Mutating an antibody Fv against glutaredoxin 1

The starting design is an antibody Fv lying against a largely helical face of glutaredoxin 1 from Faunimonas pinastri. All structures and binding changes here are computational predictions, not observations.

Target: MANFRVYGFETCPFCKRALNMLLLDGATIDYVKLPTLEERTAWMDERGFVDGDRTFPKVYLVDKEQEVLIGGSDALELYLHTQRAIDEQIAA

Starting design: VH: EVQLQQFGAELVKPGASVKISCKASGYTFTNYIMDWVKQSHGKSLEWIGDINPSKSYTVYNQKFKGKATLTVDKSSSTAYMELRSLTSEDTAIYYCARFQFMTFAHWGQGTSVTVSS VL: DIVMTQSPSSLSVSAGEKVTMSCKSSQSLYNSFLAFDYWAWYQQKPGQPPKLLISGDEEQYSGVPDRFTGSGSGTDFTLTISSVQAEDLAVYYCQNYYNFRYTFGAGTKLELK

Here is the predicted structure of the unmutated complex.
């Protein structure tokens, strides 16, 4: 079962970095590729992203078919850091 | 442009504490993790820990737990590191660095801490 | 922790020469899913903070001259300077970032003669 879903495309550098961070975290990843500009544009329109938020990747936390938006690669980095910090407190 | 401003040199006595600062500009302070790195004279770089400035979550290198405390002031976009119970082994240059994509592309100029016995 | 071992500890070369320096990790830094390694190289000139040069995801960093290249895979990594300039006088550090425990090599000091 996937813990995270990443919407992106193969030539996207920030998508690669997001996948990297998730792999290092040991996460289960569902990578949904939108290879053409037309598909990416349609996907963004359908989801209501506007202006500066029309970027990839879009990373979601997944629980039983439900998606909760984390954000892009920078937001994911902060999210994963928070999880590590919490884990460190429990282990200490 | 991203800038991390550190100042000065600190001359301190053994047993004391010191708090050094790192003022960030040129980006949204709360969107990026801030890291701290130690460099002793003639030695390599050692990662101390980092802080997520949005909610002050911290992760420490085990070697520095109890030695270093990382905090932020969001209103001034400033990160702080406090070193306590100073000994001669704490004499070093201390850098702040902005973390992105698991590397450190932006560094402060460093604060030199000298512990004189 | 992953130990990063650099060699040689120092190099003395003439301007214009090609220089290589080595970094070995105590375990593999390779990610087969995305086909890259979790390493980075930093340059530190006297009196300055470290400067990120290049990393294993092969991203070119701003202000880094083309004469600097990084290579290697698994446990063996190399920084190459194709034609050394006077301004390259520095200590060079390799770093692992494989497991969120950022460790650095002891450095290779480059001197010009």
């Amino acid at each position: 079962m996937a813990n995270f879903r990443v919407y992106g495309f193969e030539t996207c550098p920030f998508c690669k970095r997001a996948l990297n961070m998730l792999l290092l975290d040991g996460a289960t990843i569902d990578y949904v590729k939108l290879p053409t500009l037309e598909e990416r544009t349609a996907w963004m329109d359908e989801r209501g992203f506007v202006d500066g938020d029309r970027t990839f990747p879009k990373v979601y936390l997944v629980d039983k078919e439900q998606e909760v938006l984390i954000g892009g690669s920078d937001a994911l980095e902060l999210y994963l850091h928070t999880q590590r910090a919490i884990d460190e407190q429990i282990a200490a | 442009e991203v800038q991390l401003q550190q100042f000065g040199a600190e001359l301190v006595k053994p047993g004391a504490s010191v708090k050094i600062s790192c003022k960030a500009s040129g980006y949204t302070f709360t969107n990026y993790i801030m890291d701290w790195v130690k460099q002793s004279h003639g030695k390599s770089l050692e990662w101390i820990g980092d802080i997520n400035p949005s909610k002050s979550y911290t992760v420490y290198n085990q070697k520095f737990k109890g030695k270093a405390t990382l905090t932020v002031d969001k209103s001034s976009s400033t990160a702080y590191m406090e070193l306590r119970s100073l000994t001669s082994e704490d004499t070093a240059i201390y850098y702040c660095a902005r973390f992105q994509f698991m590397t450190f592309a932006h560094w402060g100029q460093g604060t030199s801490v000298t512990v004189s016995s | 922790d992953i130990v990063m071992t650099q060699s040689p500890s120092s190099l003395s070369v003439s301007a214009g020469e090609k220089v290589t320096m080595s970094c070995k990790s105590s375990q593999s830094l390779y990610n087969s899913f995305l086909a890259f390694d979790y390493w980075a190289w930093y340059q530190q000139k006297p009196g300055q903070p470290p400067k990120l040069l290049i990393s294993g995801d092969e991203e070119q960093y701003s202000g880094v001259p083309d004469r600097f290249t990084g290579s290697g895979s698994g446990t063996d990594f190399t920084l190459t300077i194709s034609s050394v300039q006077a301004e390259d006088l520095a200590v060079y550090y390799c770093q692992n970032y494989y497991n969120f425990r950022y460790t650095f090599g002891a450095g290779t000091k480059l001197e010009l003669k």

H: and L: mark the binder's heavy and light chains, target residues have no prefix, and numbering is sequential along each chain. The heavy chain covers the stretch from Asp74 to Glu88, and its CDR-H3 loop reaches across to Phe14, Arg17 and Met21. The light chain gathers around Asn20, Leu23 and Leu24. This design is the first baseline.

1. H:Lys55, in CDR-H2, has no lasting target contact. Does asparagine in its place compromise binding? No, predicted binding strengthens greatly, and this mutant becomes the baseline. Asparagine hydrogen-bonds to Thr82, suggesting that a short amide suits this hydroxyl better than a long, charged side chain.

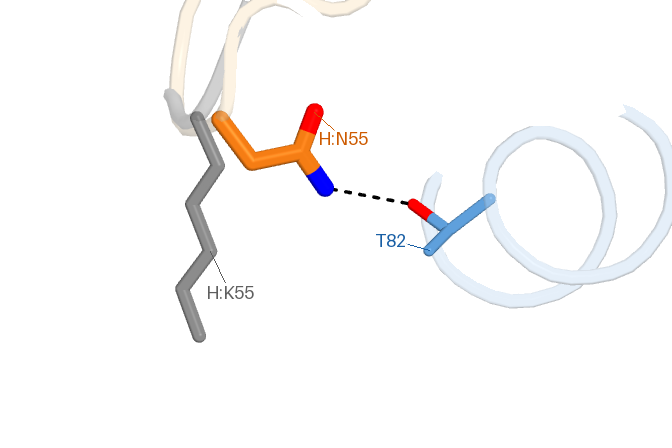
Asparagine (orange) in place of H:Lys55 (gray), with the target's Thr82 in blue. Here and below, any dashes link polar atoms that lie close in one sampled model; the description keeps to bonds found in a majority of the models.

2. L:Phe100, in CDR-L3, rests against Leu24 and Arg84. Does tyrosine in its place undermine the interface? No, it keeps pace in the prediction, and the baseline stays. Tyrosine retains the packing and hydrogen-bonds to Asp25 and the Met21 backbone, perhaps only repaying the cost of taking its hydroxyl out of water.

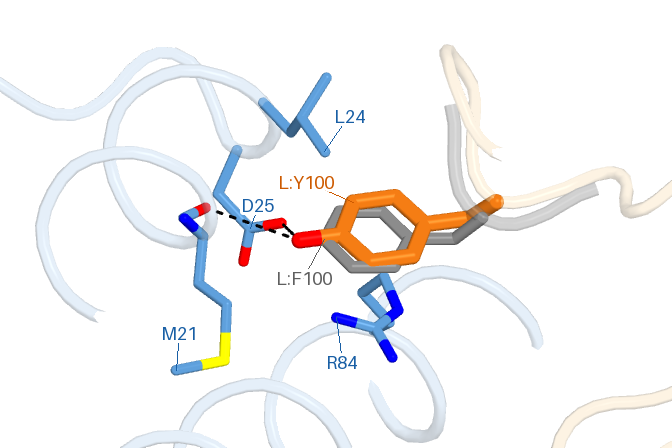
Tyrosine in place of L:Phe100, with Met21, Leu24, Asp25 and Arg84.

3. Is binding diminished with alanine in place of L:Asn99, a CDR-L3 residue with no settled target partner? Predicted binding is about the same, so the baseline stands. Alanine only grazes Leu24, and neither side chain seems to contribute much.

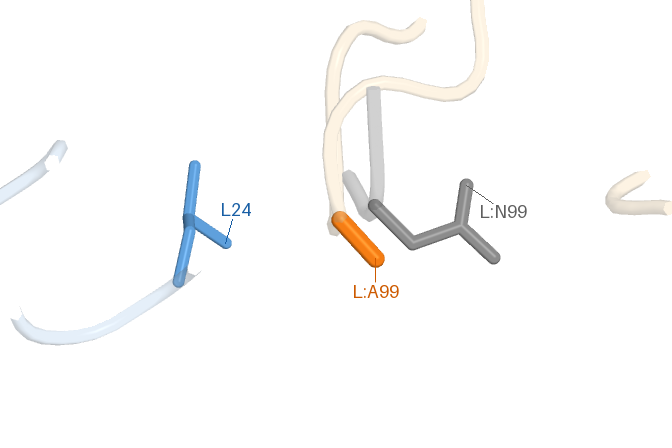
Alanine in place of L:Asn99, with Leu24.

4. H:Tyr57 in CDR-H2 lies against Thr82, Ala85 and Ile86, while H:Gln100 in CDR-H3 hydrogen-bonds to Asp74. Do leucine in place of H:Tyr57 and arginine in place of H:Gln100 help or hurt? They help predicted binding, and both join the baseline. Leucine still covers Thr82 and Ala85, and arginine forms a salt bridge with Asp74, which loses its hydrogen bond to H:Tyr32. The charge pairing may explain the gain, but neither mutation is tested alone.

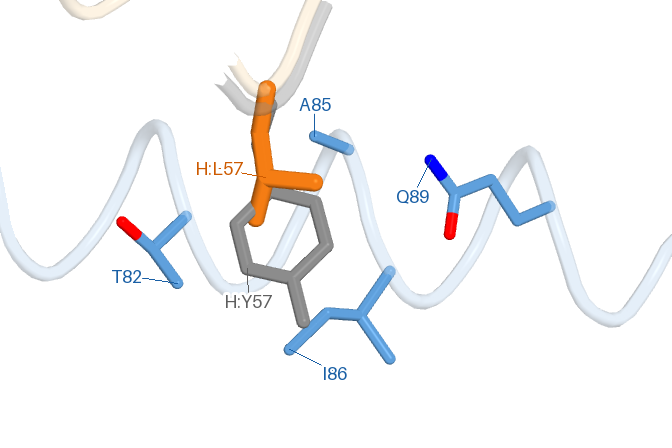
Leucine in place of H:Tyr57, with Thr82, Ala85, Ile86 and Gln89.

5. H:Leu57 meets Thr82 and Ala85, H:Phe99 touches Glu77, and H:Arg100 pairs with Asp74. Do lysine, tyrosine and glutamine in their respective places compromise binding? Yes, modelled binding weakens, and the mutant is dropped. Tyrosine still touches Glu77, but lysine loses Thr82 and glutamine cannot make the salt bridge. Either loss could be responsible.

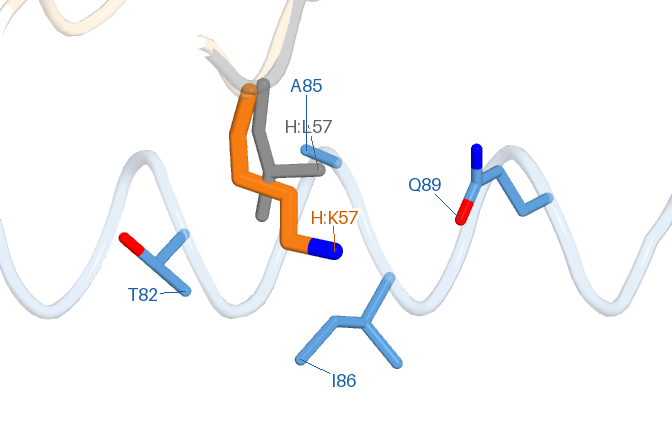
Lysine in place of H:Leu57, with Thr82, Ala85, Ile86 and Gln89.

6. H:Tyr32, in CDR-H1, leans on Asp74. Does phenylalanine in its place undermine the baseline? No, it is predicted to keep pace, and tyrosine stays. The ring still meets Asp74, so the hydroxyl appears dispensable in this baseline.

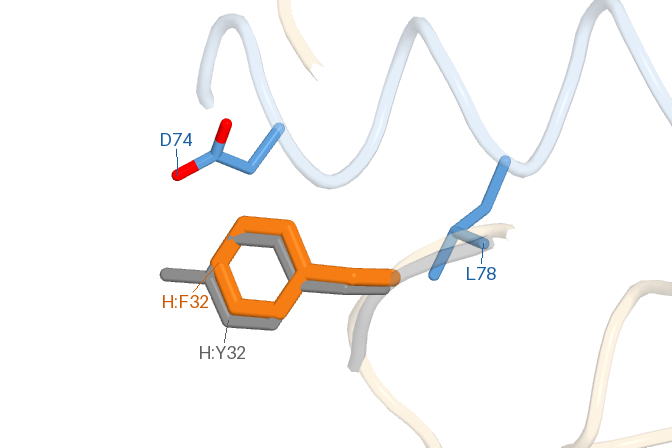
Phenylalanine in place of H:Tyr32, with Asp74 and Leu78.

7. H:Val59 in CDR-H2 contacts His81, Arg84 and Ala85, and L:Asp57 in CDR-L2 forms a salt bridge with Arg17. Is binding diminished with threonine in place of H:Val59 and serine in place of L:Asp57? No, computed binding holds level, and neither is kept. Threonine touches His81, Ala85 and Glu88. Serine gives up the salt bridge, but L:Glu58 now meets Arg17 and may compensate.

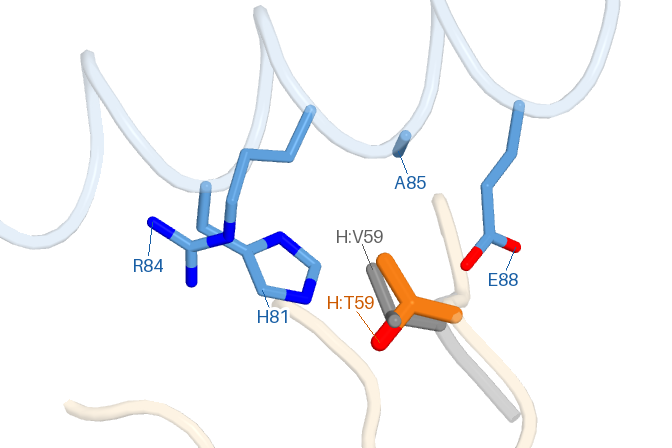
Threonine in place of H:Val59, with His81, Arg84, Ala85 and Glu88.

8. In CDR-H3, H:Phe101 contacts Phe14, Arg17, Met21, Ser73 and Asp74, with a backbone hydrogen bond to Glu77, while H:Thr103 has no regular contact. L:Phe33 in CDR-L1 touches Leu23. Do histidine, glutamate and tyrosine in their respective places help or hurt? They help in the prediction, and all enter the baseline. Histidine keeps the Glu77 bond and adds hydrogen bonds to Ser73 and Asp74, plus a backbone one to Arg17. Glutamate forms a salt bridge with Arg17, and tyrosine stays on Leu23. Elsewhere, L:Tyr61 hydrogen-bonds to Arg17 and H:Tyr32 to Asp74. The richer polar network probably matters, though no single mutation can be credited.

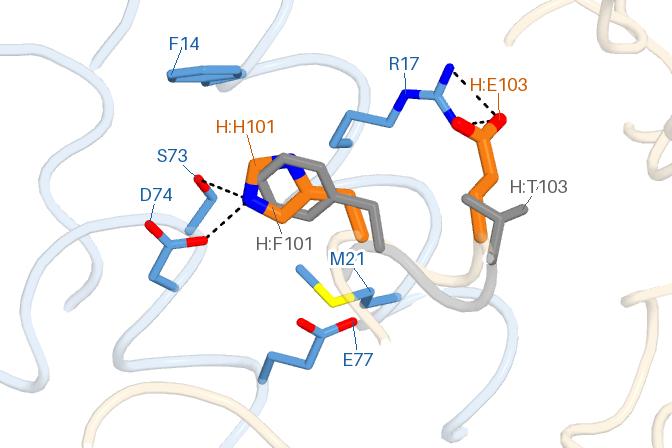
Histidine in place of H:Phe101 and glutamate in place of H:Thr103, with Phe14, Arg17, Ser73, Asp74 and Glu77.

9. In CDR-L1, L:Leu34 covers Leu19, Asn20 and Leu23, and L:Phe36 covers Lys16 and Asn20. Do threonine in place of L:Leu34 and glutamine in place of L:Phe36 compromise binding? Yes, predicted binding suffers, and the baseline holds. Both touch Lys16, and threonine keeps Leu19, but neither holds Asn20. CDR-H3 also loses backbone hydrogen bonds, so thinner packing here may unsettle the neighboring loop.

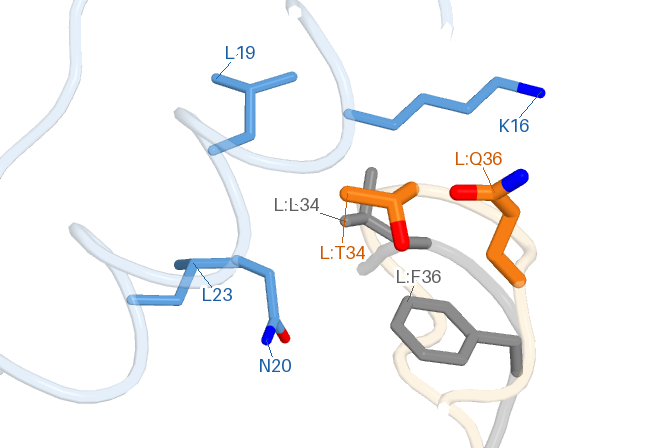
Threonine in place of L:Leu34 and glutamine in place of L:Phe36, with Lys16, Leu19, Asn20 and Leu23.

10. L:Ala35, in CDR-L1, makes no consistent target contact. Does valine in its place undermine the interface? No, the model puts it level with the baseline, which stays. Valine merely brushes Asn20, and contacts gained and lost elsewhere may cancel out.

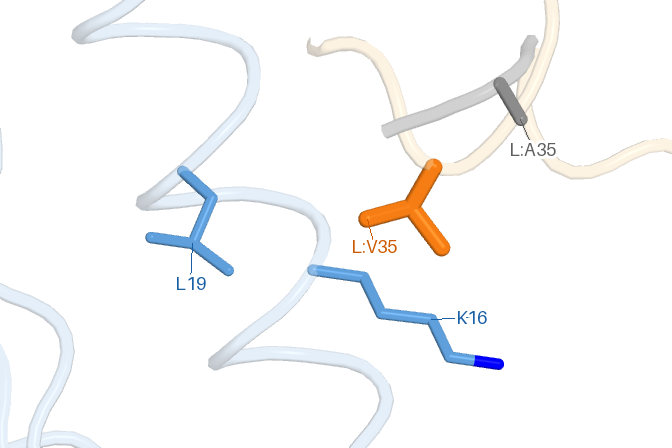
Valine in place of L:Ala35, with Lys16 and Leu19, the old binder overlaid on the new pose.

11. Is binding diminished with glycine in place of L:Leu34, which touches Leu19, Asn20 and Leu23? No, predicted binding is about equal, and leucine remains. Glycine has no stable contact, so either leucine's packing is dispensable or shifts elsewhere, including a hydrogen bond from L:Ser55 to Arg17, make up for it.

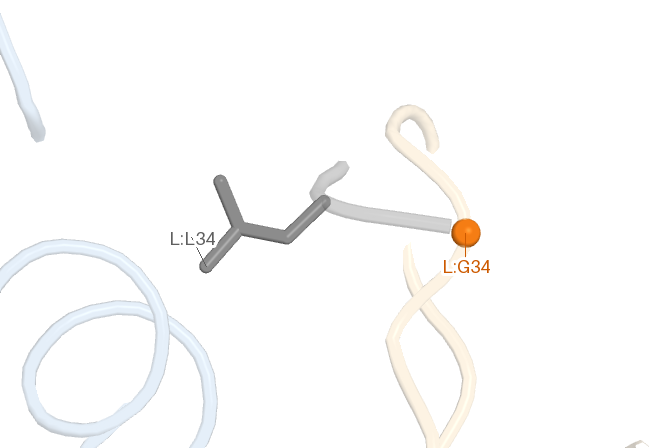
Glycine in place of L:Leu34, the old binder overlaid on the new pose, with no target residue near enough to draw.

12. H:Asn31 in CDR-H1 grazes Leu78, H:Arg100 pairs with Asp74, and L:Tyr38 in CDR-L1 contacts Asn20 and Leu24. Do serine, lysine and phenylalanine in their respective places help or hurt? They hurt predicted binding and are discarded. Serine still grazes Leu78, phenylalanine loses Leu24, and lysine fails to pair with Asp74. Arginine's reach and shape may matter beyond its charge, though the effects cannot be separated.

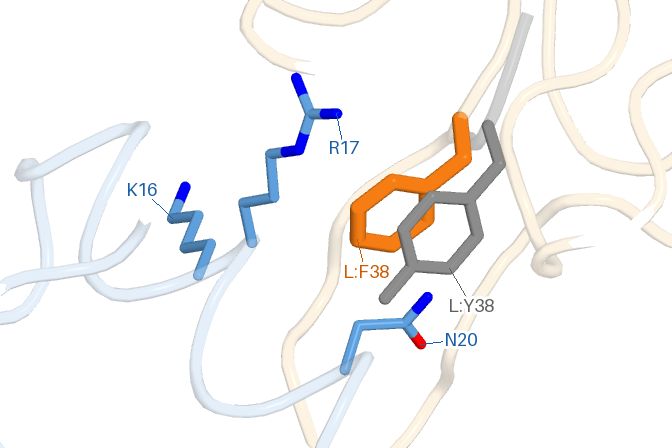
Phenylalanine in place of L:Tyr38, with Lys16, Arg17 and Asn20, the old binder overlaid on the new pose.

13. H:Asn31 skims Leu78, L:Leu34 covers Leu19, Asn20 and Leu23, and L:Phe100 meets Leu24 and Arg84. Do proline, aspartate and valine in their respective places compromise binding? Yes, severely in the model, so none is kept. Proline still skims Leu78, aspartate only brushes Asn20, and valine loses Leu24. Since glycine is tolerated in place of L:Leu34, losing leucine seems an insufficient explanation. A charge beside the target's leucines, the missing ring or proline's rigidity could each contribute.

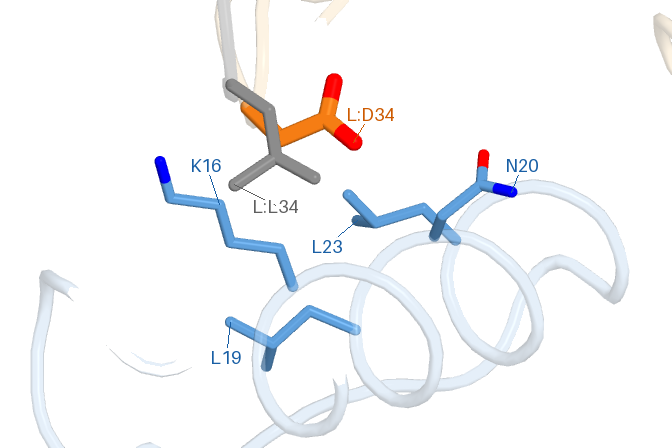
Aspartate in place of L:Leu34, with Lys16, Leu19, Asn20 and Leu23.

14. H:Tyr32 hydrogen-bonds to Asp74, H:Val59 contacts His81, Arg84 and Ala85, and L:Asn31 in CDR-L1 grazes Asn20 and Leu23. Do arginine, alanine and phenylalanine in their respective places undermine the baseline? Yes, predicted binding falls sharply, and the baseline stands. Arginine forms a salt bridge with Asp74 and phenylalanine meets Leu23 and Leu24, but alanine loses valine's packing. H:Met102 also lets go of Leu24 and its Glu77 bond, while L:Arg101 nears the like-charged Arg84. These costs apparently outweigh the gains.

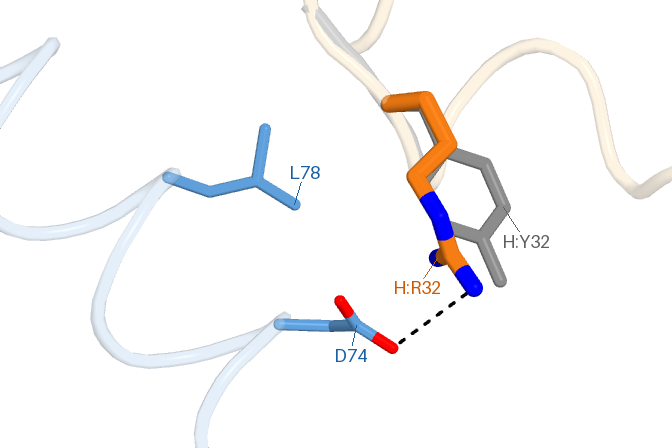
Arginine in place of H:Tyr32, with Asp74 and Leu78.

15. H:Asn31 brushes Leu78, H:Thr58 in CDR-H2 skims His81, Ala85 and Glu88, and H:His101 bonds to Arg17, Ser73, Asp74 and Glu77. Is binding diminished with valine, isoleucine and arginine in their respective places? Yes, computed binding is greatly diminished, and the mutant is set aside. Valine and isoleucine make only glancing contacts. Arginine pairs with Asp74 but loses histidine's hydrogen-bond network and sits near Arg17, where repulsion is a plausible cost.

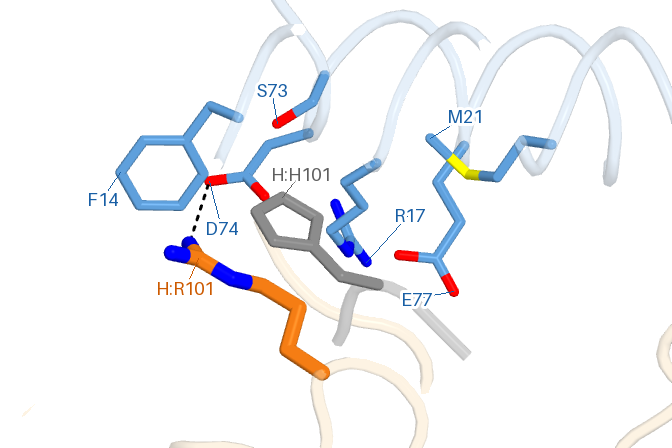
Arginine in place of H:His101, with Phe14, Arg17, Ser73, Asp74 and Glu77.

16. H:Ile33, in CDR-H1, nestles against Glu77, Leu78 and His81. Does aspartate in its place help or hurt? It hurts predicted binding badly, and isoleucine stays. The mutant cannot be placed reliably on the target, so its contacts are unknown. Replacing nonpolar packing with a negative charge near Glu77 is a likely cause.

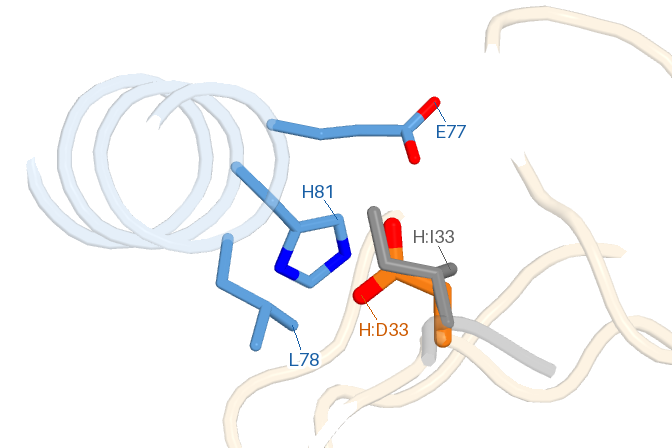
Aspartate in place of H:Ile33, with Glu77, Leu78 and His81.

17. In CDR-H2, H:Ile51 grazes His81 and H:Leu57 covers Thr82 and Ala85, while L:Tyr61 in CDR-L2 hydrogen-bonds to Arg17. Do arginine, asparagine and leucine in their respective places compromise binding? Yes, it is predicted to be far weaker, and none is retained. Arginine still grazes His81, asparagine loses Thr82, and leucine gives up Arg17. Those losses may contribute, as may difficulty accommodating arginine within the binder.

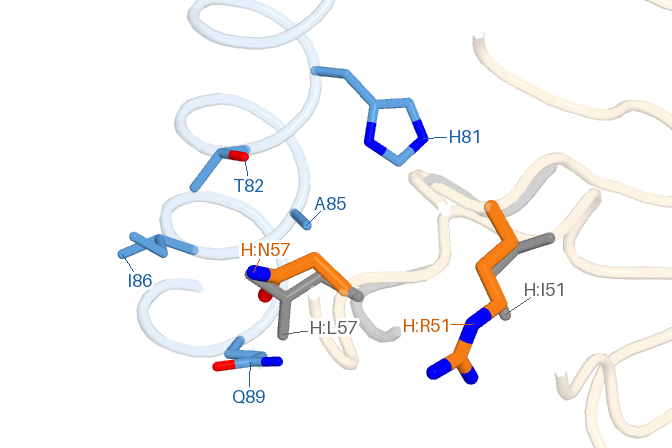
Asparagine in place of H:Leu57 and arginine in place of H:Ile51, with His81, Thr82, Ala85 and Ile86.

18. H:Ile33 contacts Glu77, Leu78 and His81, and L:Tyr33 rests on Leu23. Do histidine in place of H:Ile33 and methionine in place of L:Tyr33 undermine the interface? Yes, heavily in the prediction, so the baseline remains. Histidine loses Glu77, methionine scarcely reaches Leu23, and the salt bridge from L:Asp57 to Arg17 disappears. A need for nonpolar packing at H:Ile33 would fit the aspartate result too, though methionine may share the blame.

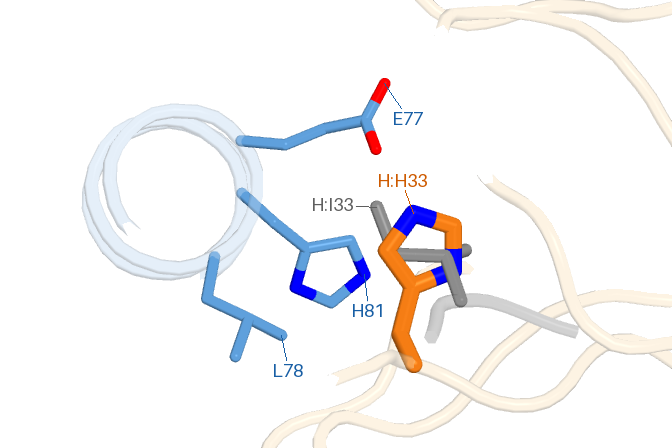
Histidine in place of H:Ile33, with Glu77, Leu78 and His81.

The best design overall is mutant 8, carrying H:Asn55, H:Leu57, H:Arg100, H:His101, H:Glu103 and L:Tyr33. It is predicted to bind far better than the start, with moderate confidence in the modelled interface.

Final design: VH: EVQLQQFGAELVKPGASVKISCKASGYTFTNYIMDWVKQSHGKSLEWIGDINPSNSLTVYNQKFKGKATLTVDKSSSTAYMELRSLTSEDTAIYYCARFRHMEFAHWGQGTSVTVSS VL: DIVMTQSPSSLSVSAGEKVTMSCKSSQSLYNSYLAFDYWAWYQQKPGQPPKLLISGDEEQYSGVPDRFTGSGSGTDFTLTISSVQAEDLAVYYCQNYYNFRYTFGAGTKLELK

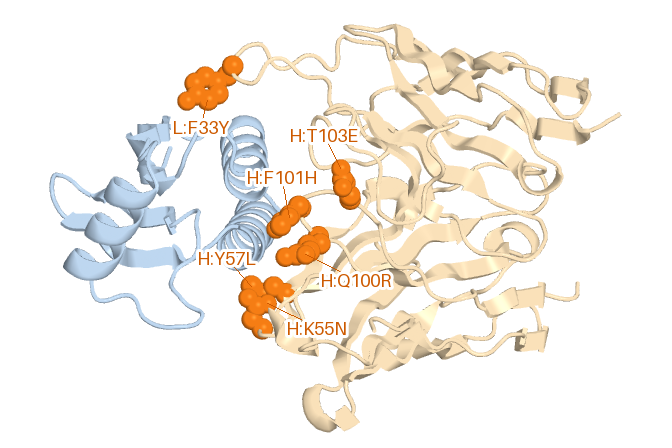
The final complex, with the target pale blue, the binder pale orange and side chains that differ from the start as orange spheres.

Against this target, the predictions favor nonpolar packing surrounded by well-matched polar partners. The clearest evidence, from single mutations, supports a short amide at H:Asn55 for Thr82 and a hydrophobic side chain at H:Ile33 against Glu77, Leu78 and His81. Combined mutations suggest H:Arg100 for Asp74, H:His101 for Ser73 and Asp74, and H:Glu103 with L:Tyr61 for Arg17. They also point to keeping aliphatic H:Leu57 and H:Val59 near Ala85, and aromatic L:Phe36, L:Tyr38 and L:Phe100 around Asn20 and Leu24.

The predictions disfavor aspartate in place of H:Ile33 and, less certainly, positive charge beside Arg17, negative charge beside Leu19 and Leu23, and polar replacements for H:Leu57. An added hydrogen bond or salt bridge does not by itself ensure better predicted binding, especially when packing is lost elsewhere.